Our target was a glutathione peroxidase from Pseudomonadota. The site was built mostly from loops, with aromatic side chains set among polar groups and accessible backbone.

Here is the target sequence: MIKQLFGLVLSFFSAASVLAEPVAGSATDNGCPAALNFTLRELGSEKRVNLCEAYKGKVVLMVNTASKCGFTPQFDGLEKLYSDYKDRGLVVLGFPSNDFAGQDPGSEKEIKDFCELTYGVKFPMFEKTQVLKDNASPLYKVLGEMAGEHPSWNFHKYVLNTKGELIGSFSSFVTPQSDKLVKLIEANLP

We began with this 63-residue minibinder: SRDEDIEEMEEFFKKWGDRANTPEMMALMKKMMEAPDDEEDEEPFKEFKKGMLKLKKEYEAEE

Predicted starting complex, target first:
Amino acid sequence: MIKQLFGLVLSFFSAASVLAEPVAGSATDNGCPAALNFTLRELGSEKRVNLCEAYKGKVVLMVNTASKCGFTPQFDGLEKLYSDYKDRGLVVLGFPSNDFAGQDPGSEKEIKDFCELTYGVKFPMFEKTQVLKDNASPLYKVLGEMAGEHPSWNFHKYVLNTKGELIGSFSSFVTPQSDKLVKLIEANLP
Amino acid sequence: SRDEDIEEMEEFFKKWGDRANTPEMMALMKKMMEAPDDEEDEEPFKEFKKGMLKLKKEYEAEE
Repeated sequence: MIKQLFGLVLSFFSAASVLAEPVAGSATDNGCPAALNFTLRELGSEKRVNLCEAYKGKVVLMVNTASKCGFTPQFDGLEKLYSDYKDRGLVVLGFPSNDFAGQDPGSEKEIKDFCELTYGVKFPMFEKTQVLKDNASPLYKVLGEMAGEHPSWNFHKYVLNTKGELIGSFSSFVTPQSDKLVKLIEANLP
Repeated sequence: SRDEDIEEMEEFFKKWGDRANTPEMMALMKKMMEAPDDEEDEEPFKEFKKGMLKLKKEYEAEE
């Protein structure tokens, strides 16, 4: 006799992983992918960006950042990825967060000045964002649900394919130049 | 494996990341992040892991 009918959802959790299958997220009313169905403010600006209108059709690398973290050298690697692949359909989106050890306490102007002056960052950066599971912004709630994991530290990386489906979730300890991340991006460029 | 090491590092930072954010650990993080991503340059990764495990042992002894 059938003893258990548990719909056991086995999340493949890995600290540095390409997902076994793309994850589309929940359907939306306007045809936008769930992970791009947000309008967010650019860092240090009044300009608002509809992520779906701006970035659908691109490979999207989303990263929670901090300006006072030991991992700040990753800004160089992220900018290099962006510079190398932007004309081939990659965009990098940065989301400053103060959630880990208070490592991004400054104003948006201070954060923007740091990123531009110290690392020459040209990829889009957005308003300060909460990323911890218990207080995540709407965007990071969606990403965490799709990936089955929320950021554990600064510089966690989510990768969306050109359909806005989640295809990768990478630990803070995976650098922007890591072979797994770069190959995933290259394989999915339009 | 590297994946197992990264998972252990994530678990450590989930539990003790705020406390482990010392000048010494930040310097080790920076060295690890600046190192090339090939197998011949794993010394910074090993140094970071060693520093992390030392703190883990100290923090667990206090519990």

In the starting complex, binder I6, M9, F13, M32 and F48 gathered around target F173. Binder F13 also reached target W153, while binder M29, M32 and M33 covered target F71. A script chose the mutations, and each design was compared with the baseline, the best design up to that point. All the structures and binding outcomes were predictions, with no affinity measurements behind them.

## Design 1

We started with M33→E/F48→K, and predicted affinity decreased. Binder M33 had rested against target F71, Q74 and T175; glutamate hydrogen-bonded to Q74 and touched P73, but left F71 and T175. Binder K48 gave up the phenylalanine's contact with target F173. Charges probably suited these hydrophobic positions poorly, and the starting design remained the baseline.

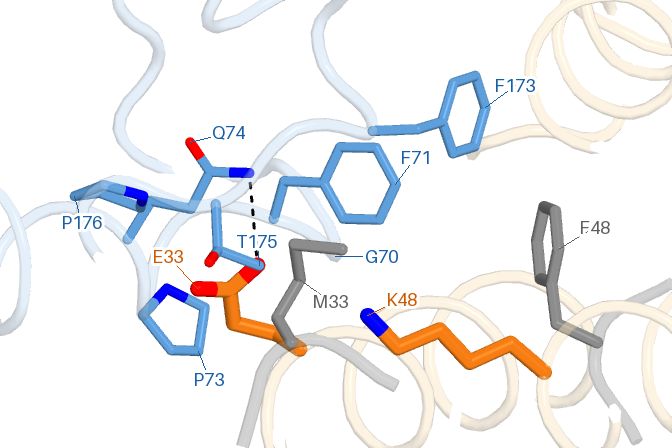
M33→E/F48→K near target F71, Q74, F173 and T175, with old side chains gray, new ones orange and target residues blue. Dashes in these pictures mark polar contacts in a single prediction; only those that persist from model to model count as bonds in the text.

## Design 2

Next came F13→L/M26→Q, which scored above the baseline. Leucine kept the phenylalanine's contacts with target W153 and F173, so a ring was not required there. Binder M26 had lain against target C69 and G70, whereas glutamine hydrogen-bonded to the G70 backbone, as did the backbone of binder K30. Satisfying that loop's polar groups may have helped, though neither mutation was tested alone. Both were carried forward.

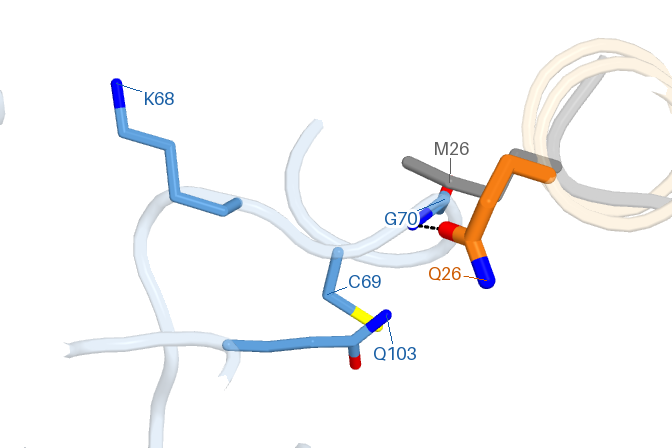
M26→Q beside target K68, C69, G70 and Q103.

## Design 3

With E10→D/F12→L, the modelled interface deteriorated. In the baseline, binder E10 touched target S152, S171 and F173 and hydrogen-bonded to S171, while sitting near the like charge of target E149. The shorter aspartate kept only the hydrogen bond. Binder position 12 had no lasting target contact before or after, so any effect there was probably indirect. Neither mutation was kept.

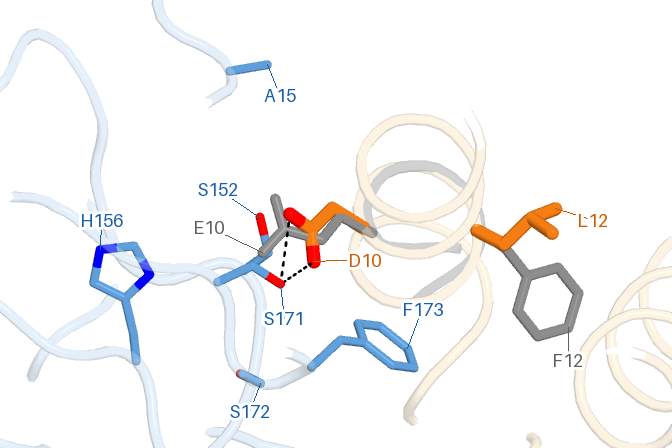
E10→D/F12→L, shown with target S152, S171 and F173.

## Design 4

The pair I6→E/G17→Y scored far below the baseline. Binder E6 still touched target F173, but placed a charge where isoleucine had offered hydrocarbon. Binder G17 had only grazed target W153, and tyrosine now leaned on it. Meanwhile, hydrogen bonds from binder E10 to target S171 and from binder D18 to the target A101 backbone disappeared, perhaps because the added bulk displaced the first helix.

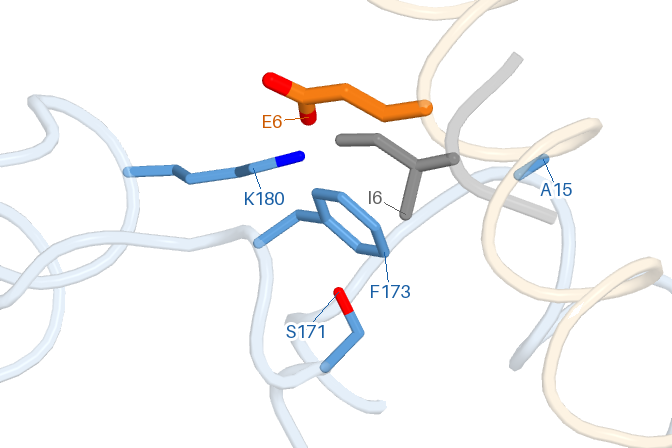
I6→E near target A15, S171, F173 and K180.

## Design 5

After E10→K/G17→N, predicted affinity decreased sharply. You might have expected lysine to complement target E149, but the binder could not be placed reliably, leaving no new contacts to interpret. Losing the glutamate's hydrogen bond to target S171 was one possible cause, and crowding target W153 with asparagine was another.

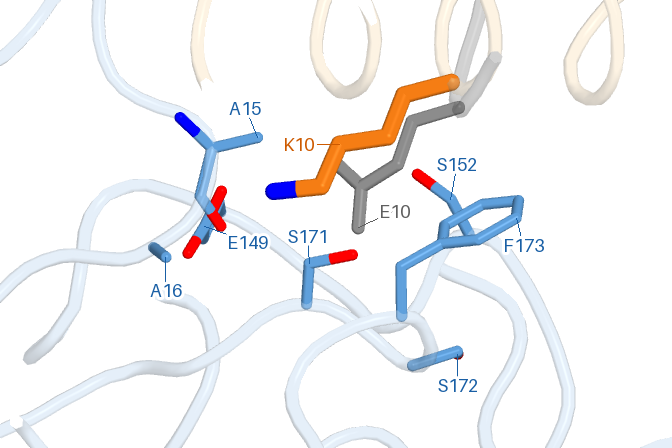
E10→K laid onto the earlier design's pose, near target E149, S152, S171 and F173.

## Design 6

Then came L13→V/N21→L, and the modelled interface deteriorated markedly. Valine, although shorter, still reached target W153 and F173. Binder N21 had touched target A101 and hydrogen-bonded to Q103; leucine lay against target W153 instead. Binder D18 also lost its bond to the target A101 backbone, suggesting a local shift that either mutation could have caused.

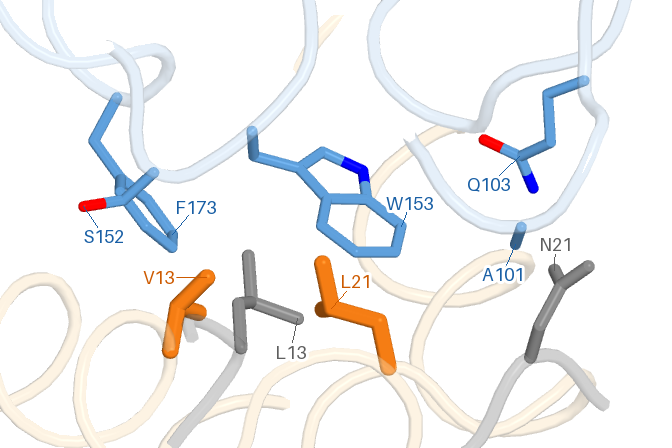
L13→V/N21→L with target A101, Q103, W153 and F173.

## Design 7

For M9→F/G17→L, predicted affinity decreased steeply, and no dependable arrangement of the complex emerged. Binder M9 had sat against target F173, and binder G17 at the edge of target W153. Both replacements added bulk where there may have been little room. Tyrosine, asparagine and leucine at binder position 17 had now all accompanied large losses, though always alongside another mutation.

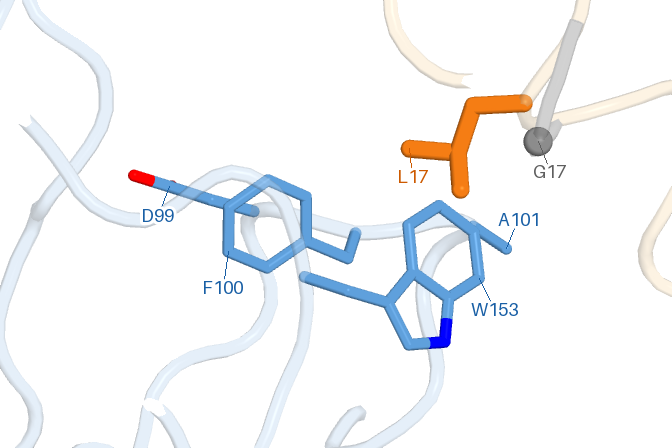
G17→L laid onto the earlier design's pose, near target D99, F100, A101 and W153.

## Design 8

The design carrying I6→G/D37→N scored far below the baseline. Glycine removed the side chain that had met target F173, and binder E10 lost its hold on target S171 and F173. In the binder's loop, asparagine preserved the aspartate's hydrogen bond to target T175 but no longer touched Q177. Uncovering target F173 seemed a plausible cost, as did putting flexible glycine in a helix.

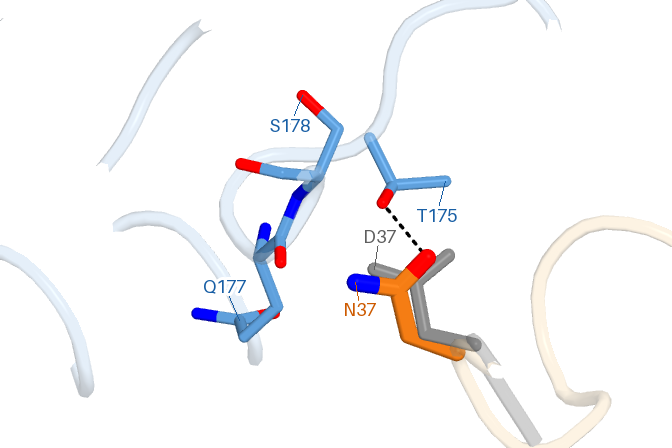
D37→N beside target T175, Q177 and S178.

## Design 9

With L13→M/D37→Y, predicted affinity was essentially unchanged. Methionine, another flexible hydrophobic residue, met target W153 and F173 as leucine had. Tyrosine stayed against target Q177 but dropped the hydrogen bond to T175. Elsewhere, binder E10 gained a bond to target S152, while binder Q26 lost its bond to target G70. These changes may have offset one another, and the baseline stood.

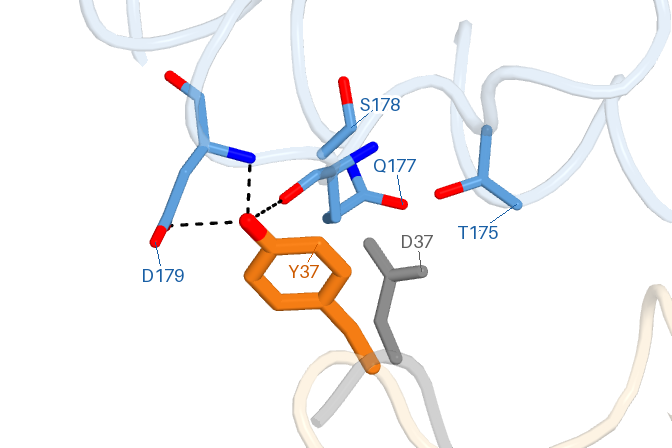
D37→Y near target T175, Q177, S178 and D179.

## Design 10

The single mutation K30→R scored about level with the baseline. Arginine stayed against target P73 and kept the backbone hydrogen bond with target G70, although it no longer nestled against that glycine. A bond between backbones can survive a side-chain swap, which probably explained the tolerance. Lysine was retained.

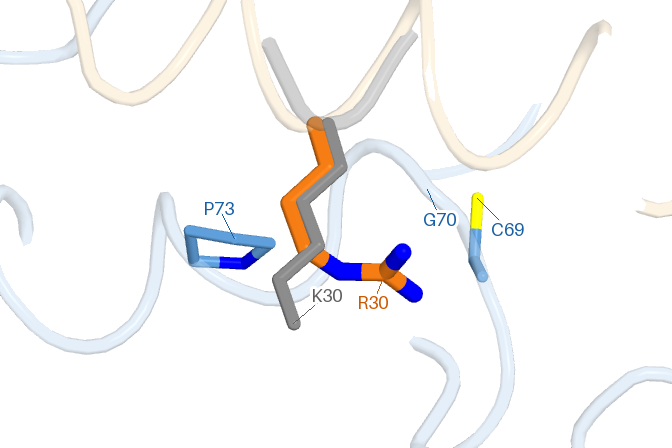
K30→R beside target C69, G70 and P73.

## Design 11

Under M29→F/D37→N, the modelled interface deteriorated severely. Binder M29 had covered target G70 and F71; phenylalanine met F71, W153 and F173. Binder N37 hydrogen-bonded to target D179 in place of T175, and the neighbouring binder backbone made new bonds too. However, binder Q26 lost its bond to target G70, and binder M32 left target F71. The rigid ring may have disrupted a fit that the new contacts could not replace.

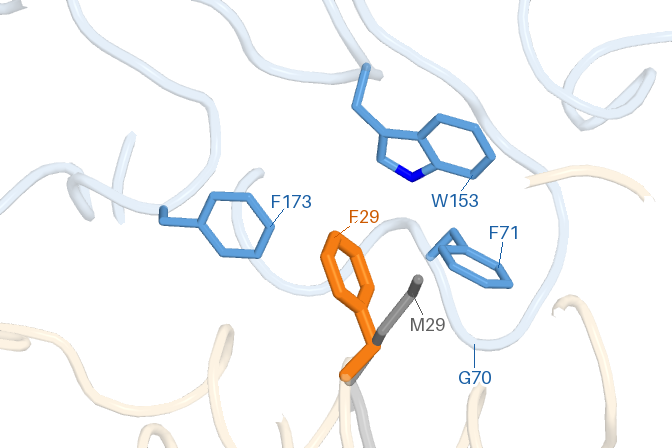
M29→F among target G70, F71, W153 and F173.

## Design 12

M9→W/M32→L brought a large decrease in predicted affinity. Both new side chains still touched target F173, but leucine lacked the contact binder M32 had made with target F71. Binder E10 also came away from target S171 and F173. Leucine may have been too short to bridge the target's rings, or tryptophan too large for its space.

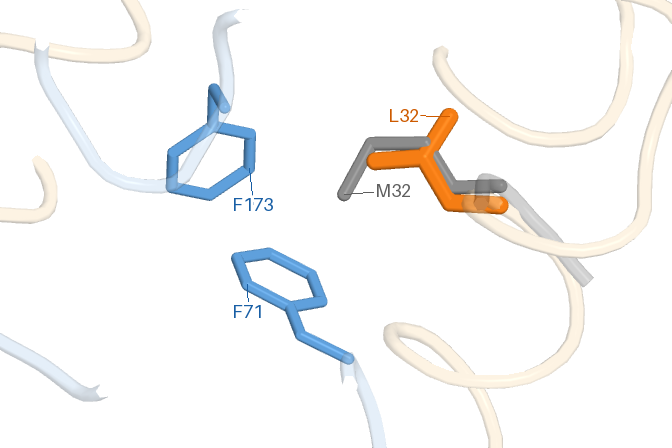
M32→L with target F71 and F173.

## Design 13

Next, I6→M/D18→L scored far below the baseline. Methionine retained contact with target F173 and extended to V174. Leucine remained beside target A101, but its hydrocarbon side chain could not reproduce the aspartate's hydrogen bond to that backbone. Binder E10 also switched its bond from target S171 to S152. The disturbed polar contacts may have outweighed the extra hydrophobic one.

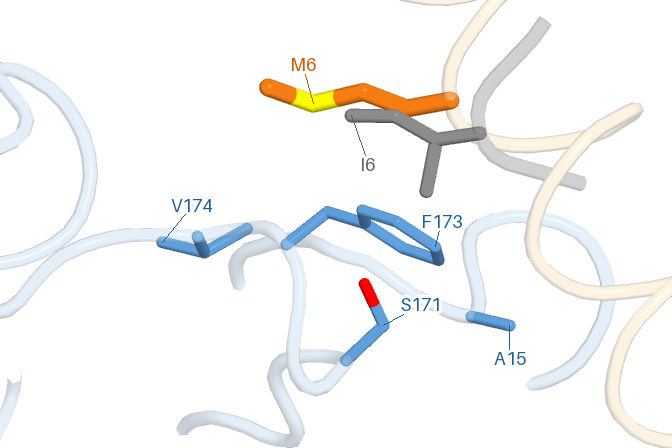
I6→M near target A15, S171, F173 and V174.

## Design 14

With E10→D/A20→L, predicted affinity decreased. Aspartate kept contact with target S152 and the hydrogen bond to S171, while withdrawing from target E149 and F173. Neither alanine nor leucine at binder position 20 consistently reached the target. The contacts offered no clear explanation.

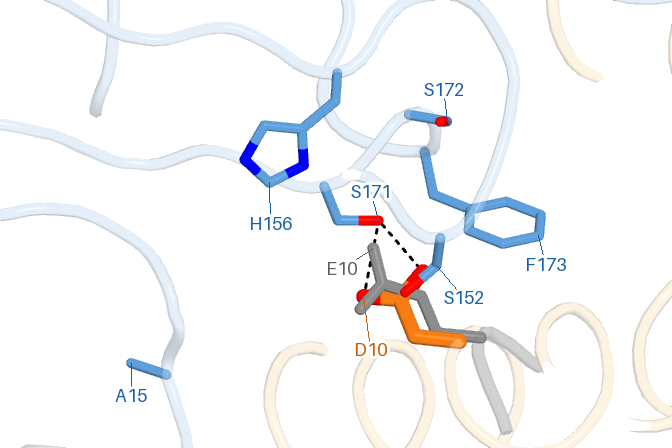
E10→D beside target S152, S171 and F173.

## Design 15

P36→M came alone, and the modelled interface deteriorated. The binder's loop proline had made no persistent target contact, whereas methionine reached target F173. Yet binder E39 now approached the like charge of target D179, and binder D18 lost its bond to target A101, although binder N21 gained one there. Proline's rigidity may have held the loop in a useful shape. Design 2 remained the baseline.

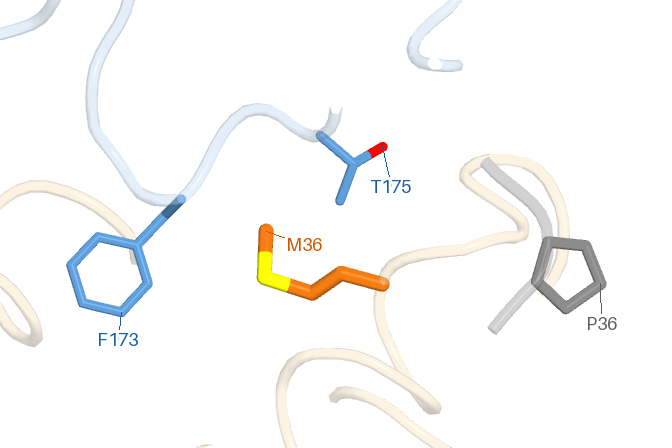
P36→M near target F173 and T175, with the old binder laid onto the new pose.

## Design 16

Then came E10→D/F48→Y, and predicted affinity increased. Aspartate again touched target S152 and bonded to S171, away from the negative charge of target E149. Tyrosine kept an aromatic ring against target F173 while adding a hydroxyl. Since E10→D had also appeared in designs that scored below the baseline, its partner mutation probably mattered, but neither change was isolated. Both entered the baseline.

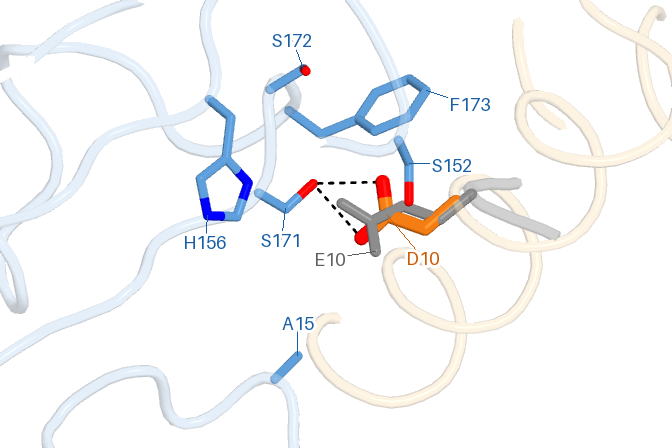
E10→D with target S152, H156, S171 and F173.

## Design 17

On its own, N21→A scored above the baseline. Asparagine had touched target A101 and hydrogen-bonded to Q103, while alanine only brushed them, so these contacts did not explain the gain. Perhaps a small side chain let its neighbours settle, which would also fit the poor showing of the design with leucine here. The mutation was carried forward.

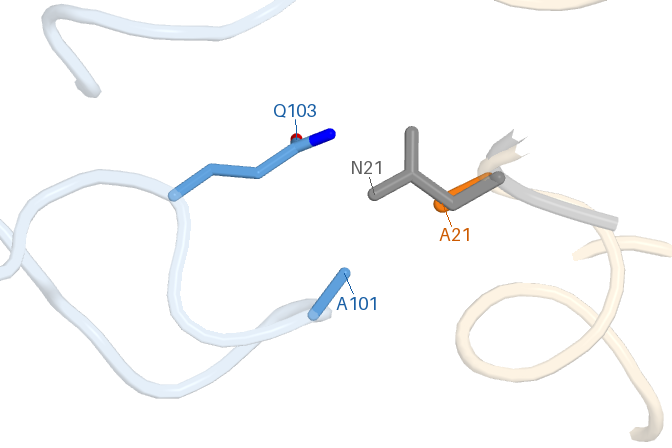
N21→A beside target A101 and Q103.

## Design 18

With M29→F/D37→V, predicted affinity decreased greatly. Phenylalanine kept the methionine's contacts with target G70 and F71, and valine touched target Q177 as aspartate had. But binder M32 lost target F71, just as in design 11. That repetition suggested the ring was displacing its neighbour, although both designs also removed binder D37. The baseline stayed put.

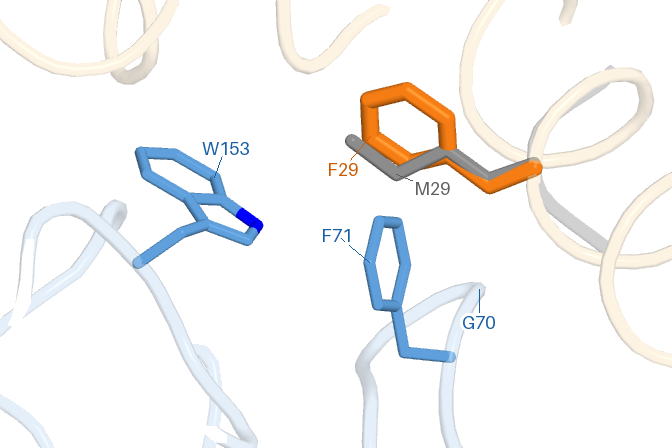
M29→F near target G70, F71 and W153.

## The binder and its target

The best overall was design 17, which carried E10→D/F13→L/N21→A/M26→Q/F48→Y. It scored far above the start, and its interface was predicted with confidence.

Here is its sequence: SRDEDIEEMDEFLKKWGDRAATPEMQALMKKMMEAPDDEEDEEPFKEYKKGMLKLKKEYEAEE

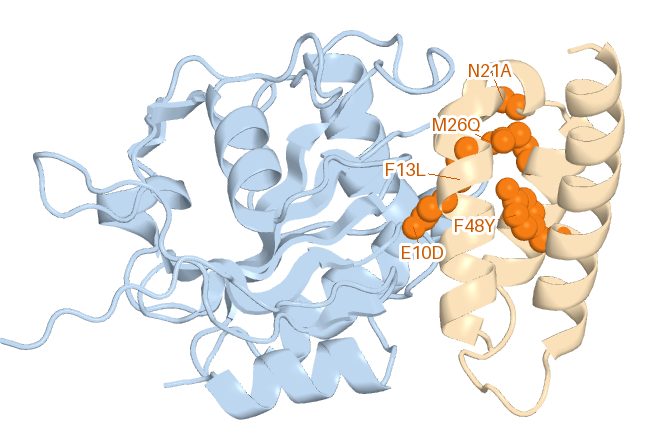
The whole final complex, with the target pale blue, the binder pale orange and side chains that differ from the start as orange spheres.

So what did this target want? The predictions favored a closely fitted hydrophobic surface over its aromatic rings. Binder I6, M9, L13, M32 and Y48 surrounded target F173, with L13 also meeting target W153. Flexible methionines at binder positions 29, 32 and 33 covered target F71.

Around that core, they favored well-placed polar groups: binder D3 paired with target K180, binder D10 with target S171, binder D18 with the target A101 backbone, and binder Q26 with target Q103 and the G70 backbone. Binder position 30 bonded through its own backbone and accepted lysine or arginine. Alanine was preferred at binder position 21, and proline at 36.

What to avoid was less certain, because most mutations came in pairs. Still, the predictions argued against charges at binder positions 6, 33 and 48, aromatic bulk at 9 and 29, and replacing the glycine at 17. Above all, they favored preserving the existing fit, including binder M32 against target F71, over simply adding contacts.